A phenylalanine sits in a loop just ahead of a β-strand in our target, a bacterial polymer-forming cytoskeletal protein, offering a large oily ring for a binder to cover.

Target sequence: MKKPKDEINAFLGKDTEFEGKFSFTGAVRIDGKLSGEIFSNGTLIVGESAIIKSQIHVAEMIISGEVHGDIFAEKKIEITVPGKLFGNIQTPKLVLEEGVIFEGNCKMKDLKEEKKKDPDLSPKKTEGLSILK

Starting minibinder: GKSSDATISMEGIFRNKNTGVAMSMAFLYNENNKELAEQQLKRLYKGAKTPEEQELVIDFMEEMMNFIKRLAQQ

Backbone model:
């Protein structure tokens, strides 16, 4: 409700910079400058004032600011005006608002990987779910 | 299932663009041990050797506490 500075809900205000490793759960919005690595099982929201130069691994990402680097998003990347993305991305779903900038390579994984090497998966019961074919 | 803990983890250099002051910071928040976050912030403040570093840690503390408060509102 209150909007003093309009950044009380954001991480890394416009006057701050972070260089390093950042990981989180849930949803996080960044409005400052960040370089390095970002890892999450949740959602990263890049505000209009943010500049990010990082390797990024998230579930979902919403970009309204400027991002440089490699992004792996397990579920979705969305770029909204005035967002800019420069770099290589991998995601099963990419949504671009008209007027955004994306320059780079995009690889779209069609199926979720079942984590074939997931140590929790016991192979002693499921014998090739041939229904996939 | 995987909602074991809400967490925030940071390891790196936090810098104020205007003053150029930078400080190495490591911070872990876990919703099941909120008092640990306060202890970590106090230790960061204690490690700040100059008034400028202390100010930077205070700014960091405020951002972390506001962020944690937002998590509690979900």

That ring is the target's Phe11, and the binder's Met10 and Met64 rest against it. The binder's first strand pairs with the target backbone from Asp15 to Thr25, while its second helix lies alongside. All structures and outcomes here come from a prediction model, and real binding may differ. Mutations always refer to the binder.

## Round 1: Thr7 and Met61

The round combines p.Thr7Asn and p.Met61Ile. Thr7, on the first strand, hydrogen-bonds through its backbone to the target's Thr25; Met61, on the second helix, has no lasting target contact.

The pair ranks better and becomes the running best. Asn7 keeps the backbone pairing and adds a side-chain bond to Thr25, while Ile61 stays off the target. That bond may help, but the two effects cannot be separated.

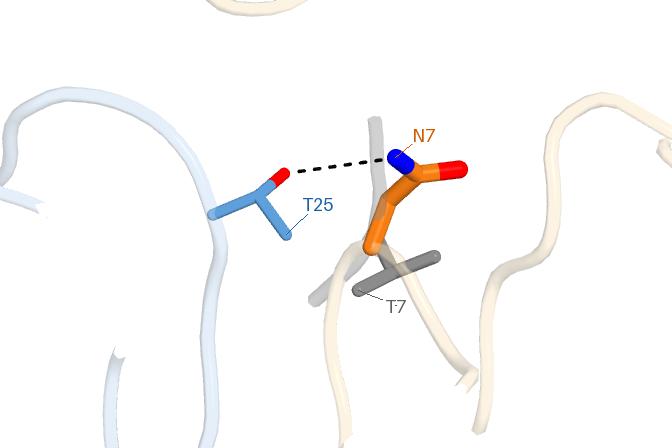
Here is p.Thr7Asn beside the target's Thr25, with the old side chain gray, the new one orange and the target blue. Here and below, any dashes link polar atoms that lie close in one sampled model; the discussion ignores those that don't recur across predictions.

## Round 2: Lys17

In the loop after the first strand, p.Lys17Leu replaces a lysine that pairs with the backbone of the target's Asp15 and leans on Asp15 and Glu17.

Predicted affinity is far lower, and the model cannot place the binder reliably. Losing a positive charge near acidic residues is a possible cause, though there are no new contacts to check it against.

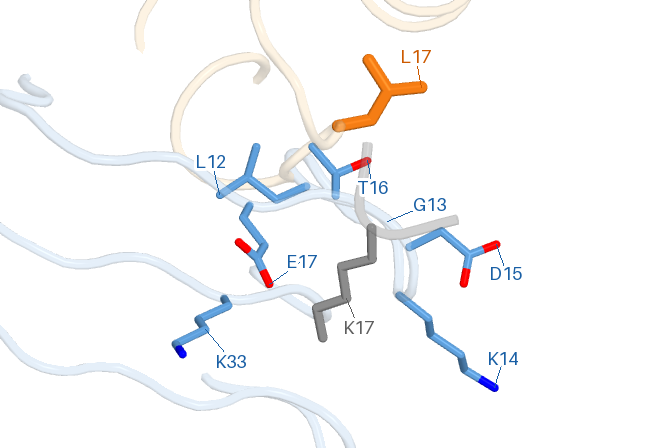
The p.Lys17Leu variant is overlaid on the earlier pose, near the target's Asp15 and Glu17.

## Round 3: Arg15 and Lys17

Next come p.Arg15Trp and p.Lys17Arg. Both original residues touch the target's Glu17, Arg15 through a salt bridge.

The variant ranks worse. Trp15 lies against the target's Glu17 and Glu19, while Arg17 takes over the salt bridge but approaches the target's positive Lys33. Repulsion there, or the loss of Arg15, could be responsible.

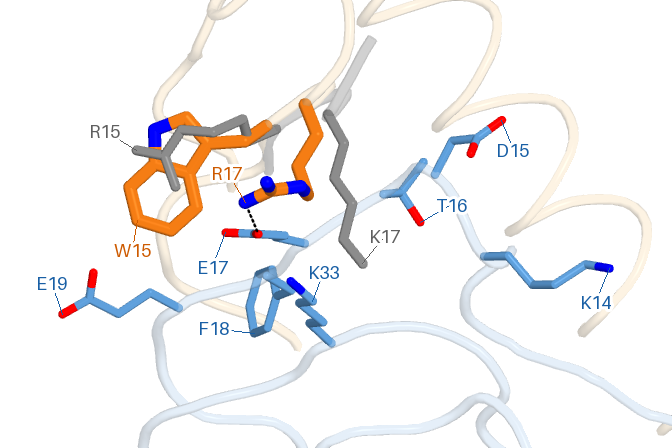
This view shows p.Arg15Trp and p.Lys17Arg with the target's Glu17, Glu19 and Lys33.

## Round 4: Leu71

Late in the second helix, p.Leu71Met changes a residue that grazes the target's Thr25 and Gly26.

The ranking is essentially unchanged, and Leu71 stays. Methionine only brushes the target's Asn9 and Thr25, so this edge probably tolerates either oily side chain.

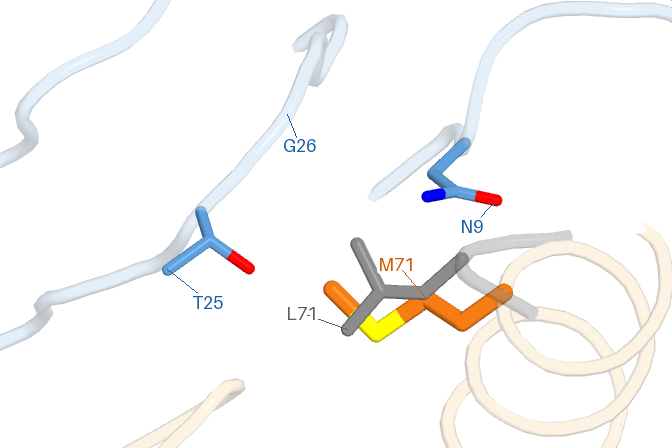
The target's Asn9, Thr25 and Gly26 appear around p.Leu71Met.

## Round 5: Gly12 and Arg15

Both p.Gly12Arg and p.Arg15His alter the first strand. Gly12 lightly touches the target from Phe18 to Gly20, and Arg15 bridges to its Glu17.

This design comes out far behind in the prediction, with no dependable pose. Arginine may not fit where glycine sat, and mostly neutral histidine is a poor salt-bridge partner; either could matter.

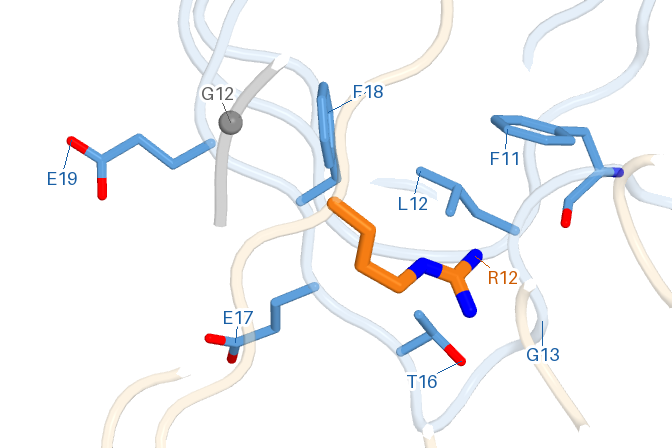
Laid onto the earlier pose, p.Gly12Arg is shown with the target's Phe11, Phe18 and Glu19.

## Round 6: Glu63

On the second helix, p.Glu63Gln neutralizes a side chain resting on the target's Phe11.

The result is a better predicted binder and the new running best. Gln63 hydrogen-bonds to the backbone of the target's Leu12. Glutamate made such a bond in the starting design, so the benefit may lie more in removing charge from an oily patch.

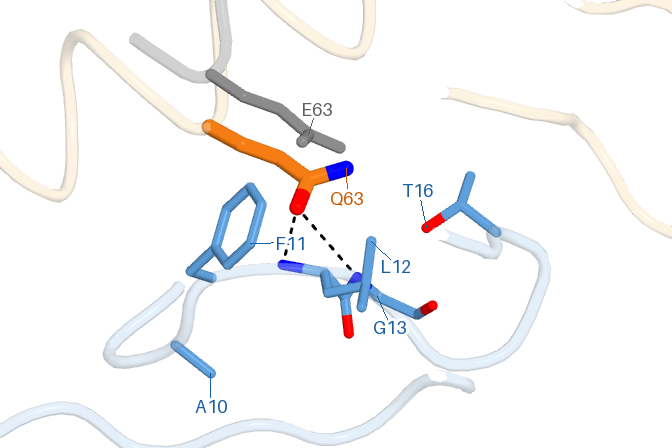
Here p.Glu63Gln faces the target's Phe11, Leu12 and Gly13.

## Round 7: Phe14

With p.Phe14His, the first strand swaps a ring that nestles against the target's Leu12, Thr16 and Phe18.

Predicted affinity is lower. His14 only skims those residues, and the binder's Phe67 loses touch with the target's Phe22. The smaller, more polar ring probably fills this hydrophobic spot poorly.

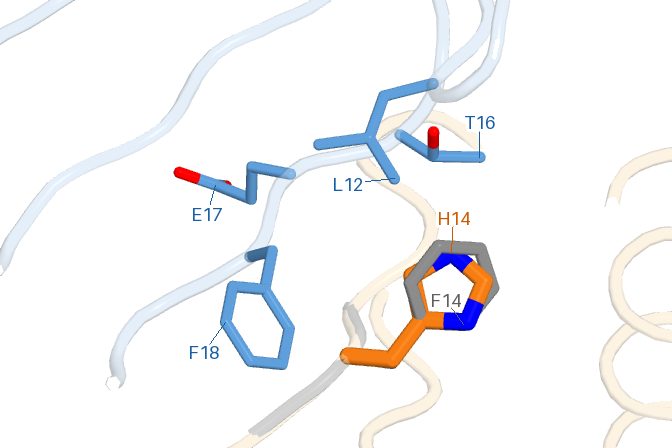
The target's Leu12, Thr16 and Phe18 surround p.Phe14His.

## Round 8: Asn16

At the end of the first strand, p.Asn16Asp changes a residue in faint contact with the target's Asp15 and Thr16.

The variant is expected to be a weaker binder. Asp16 still grazes Asp15, suggesting repulsion between like charges, although contacts elsewhere also shift.

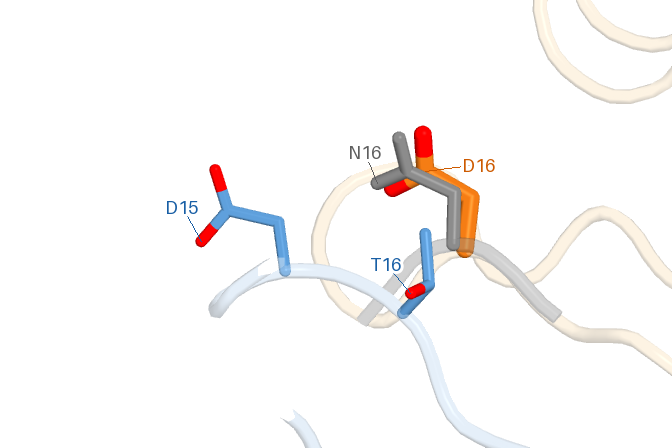
This close-up shows p.Asn16Asp by the target's Asp15 and Thr16.

## Round 9: Gly12, Ile13, Lys17 and Asp59

The mutations are p.Gly12Ala, p.Ile13Met, p.Lys17Glu and p.Asp59Asn. Gly12 and helical Asp59 touch the target lightly, while Ile13 and Lys17 pair with its backbone at Glu19 and Asp15.

The combination ranks far worse, and its placement is uncertain. Another acid near the target's Asp15 and Glu17 is a suspect, as is crowding at position 12, but neither is isolated.

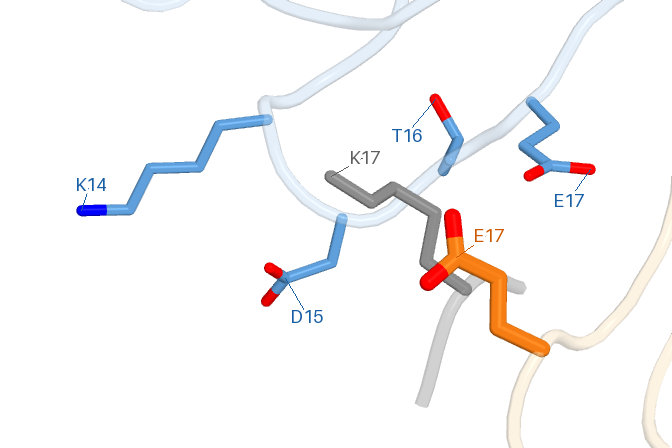
Here p.Lys17Glu appears with the target's Asp15 and Glu17.

## Round 10: Met10 and Lys17

Now p.Met10Glu accompanies p.Lys17Glu. Met10 sits among the target's Phe11, Phe18 and Phe22; Lys17 lies against its Asp15 and Glu17.

Predicted affinity is much lower, and no trustworthy pose emerges. Burying a charge among aromatic rings is usually costly, though the acid at position 17 may share the blame.

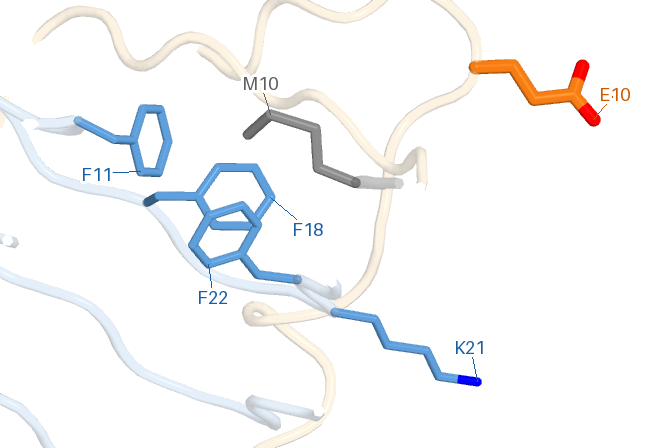
Superimposed on the earlier pose, p.Met10Glu is drawn with the target's Phe11, Phe18 and Phe22.

## Round 11: Ile13, Arg15, Asn18 and Arg70

This round makes p.Ile13Val, p.Arg15Tyr, p.Asn18Gln and p.Arg70Glu. Ile13 pairs with the target's Glu19, Arg15 bridges to Glu17, Asn18 brushes Asp15, and Arg70 rests on Asn9.

The design comes out behind in the prediction. Val13 and Tyr15 keep their backbone bonds, Gln18 hydrogen-bonds to the target's Asp15, and Glu70 touches its Ile8. The salt bridge is gone, however, and losing positive charge near an acidic surface may outweigh the new contacts.

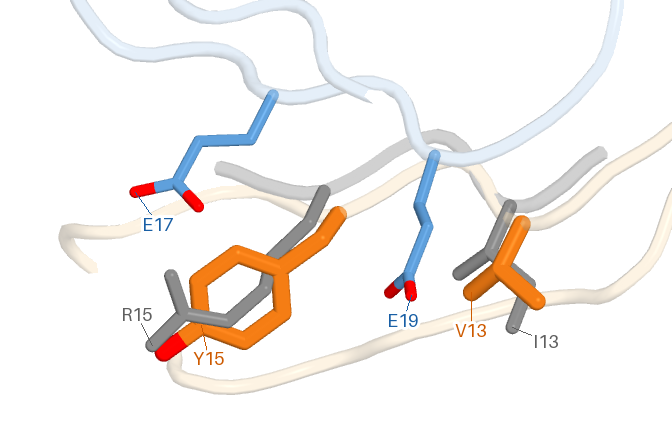
The view pairs p.Arg15Tyr and p.Ile13Val with the target's Glu17 and Glu19.

## Round 12: Met25

On the second strand, p.Met25Val replaces a residue with no persistent target contact.

It ranks better and takes over as the running best. Val25 just reaches the target's Phe18, which the binder's Phe14 stops packing against. These contacts explain little; valine's preference for strands may steady the binder's sheet.

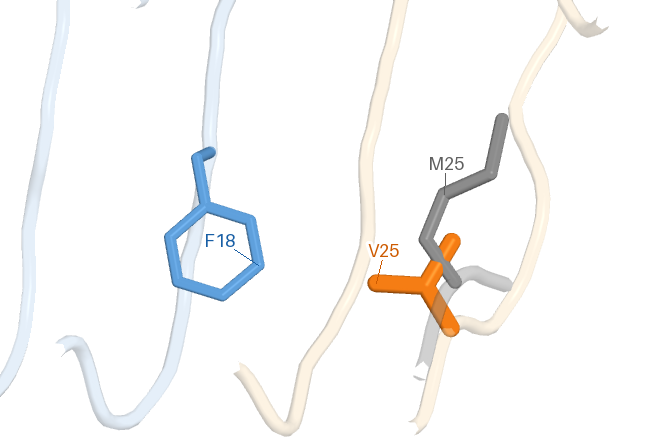
Here p.Met25Val is shown near the target's Phe18.

## Round 13: Ser9 and Phe14

The first strand receives p.Ser9Asp and p.Phe14His. Ser9 pairs with the backbone of the target's Ser23, and Phe14 covers its Leu12 and Thr16.

This is a far poorer predicted binder. The pose moves: Asp9 keeps its pairing, but His14 packs only against Thr16, and the binder's Met10 and Phe67 lose aromatic partners. Histidine already hurt alone, and aspartate, a poor strand former, may add to the damage.

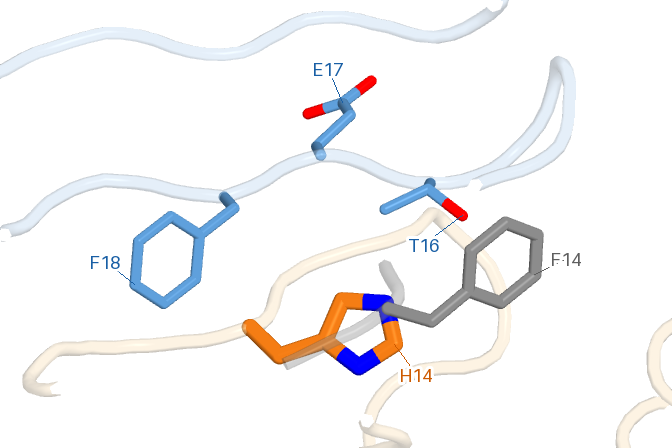
With the old binder laid onto the new pose, p.Phe14His appears by the target's Thr16, Glu17 and Phe18.

## Round 14: Lys17

Here p.Lys17Leu is tried on the updated design, where Lys17 hydrogen-bonds to the backbone of the target's Lys14 and Asp15 and lies along Asp15 to Glu17.

Predicted affinity is about the same, and lysine stays. Leu17 keeps the Asp15 pairing and the packing, and also reaches the target's Lys33. A positive charge here is evidently not essential; the intervening mutations may have made the interface more forgiving.

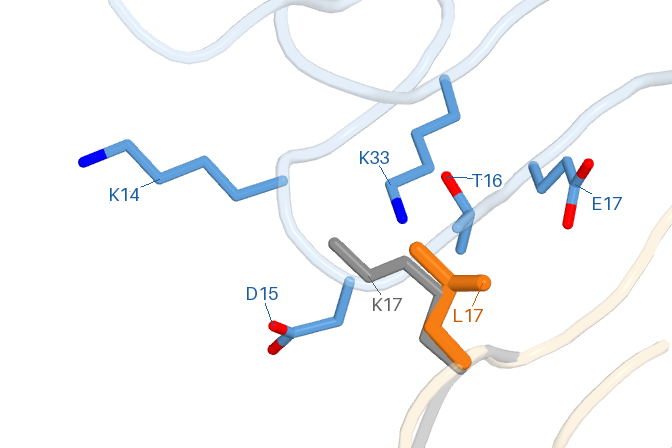
The target's Asp15, Glu17 and Lys33 frame p.Lys17Leu.

## Round 15: Asp5, Asn7, Ser9 and Asn33

This set comprises p.Asp5Pro, p.Asn7Lys, p.Ser9Thr and p.Asn33His. Loop residues Asp5 and Asn33 have no regular target contact, while Asn7 and Ser9 pair with the target's Thr25 and Ser23.

The variant comes out ahead in the prediction and becomes the running best. Pro5 grazes Thr25, Lys7 keeps the backbone pairing, Thr9 adds a side-chain bond to Ser23, and His33 stays clear. Threonine suits strands, but the gain belongs to the set.

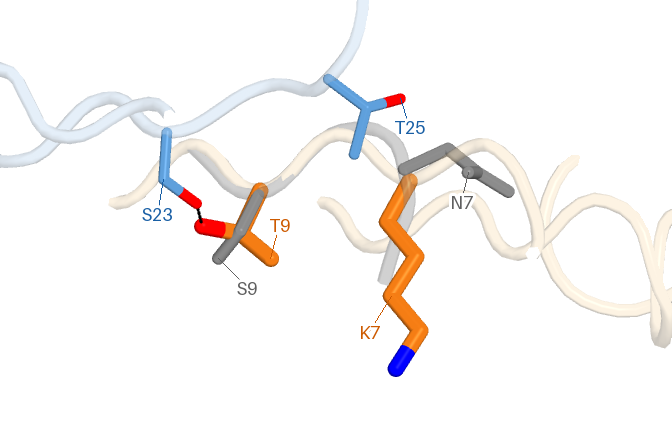
This view shows p.Asn7Lys and p.Ser9Thr opposite the target's Thr25 and Ser23.

## Round 16: Ala26

On the second strand, p.Ala26Asn changes a residue without a stable target partner.

The ranking holds level, and Ala26 remains. Asparagine finds no steady partner either, which probably explains the tie.

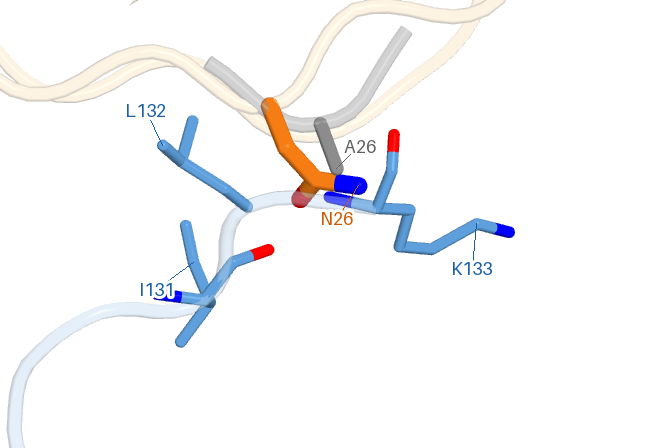
Here p.Ala26Asn is drawn with the target's Ile131, Leu132 and Lys133.

## Round 17: Val57

In the second helix, p.Val57Ala trims a side chain that does not engage the target.

The two designs rank about equally, so Val57 stays. Alanine also sits away from the interface, and the helix presumably tolerates it.

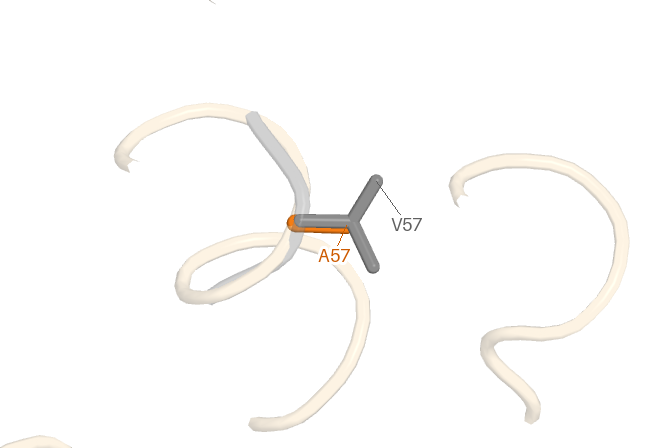
This close-up shows p.Val57Ala, with no target residue near enough to draw.

## What the predictions favor

The overall best is the round 15 design, which carries the mutations of rounds 1, 6, 12 and 15, with lysine superseding Asn7. It ranks far better than the start and has a confidently predicted interface.

Final sequence: GKSSPAKITMEGIFRNKNTGVAMSVAFLYNENHKELAEQQLKRLYKGAKTPEEQELVIDFIEQMMNFIKRLAQQ

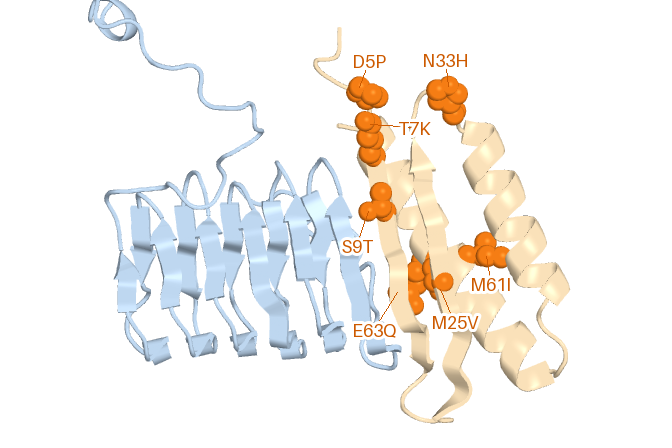
The final complex shows the target in pale blue and the binder in pale orange, with side chains that differ from the start as orange spheres.

The predictions favor a strand that pairs with the target from Asp15 to Thr25, backed by hydrophobic side chains. The binder's Met10, Phe60, Met64 and Phe67 gather around the target's Phe11, with Phe67 also covering Phe22, Phe24 and Val28, and Phe14 covering Leu12 and Thr16. Single mutations support phenylalanine over histidine at binder position 14, neutral glutamine at 63 and valine at 25.

Less directly, they favor threonine at binder position 9, glycine at 12 and arginine at 15 to meet the target's Glu17. Position 17 can take lysine or leucine, depending on the rest of the design. Avoid adding acids near the target's Asp15 and Glu17, or putting charged and polar groups in place of the side chains that cover its oily patch.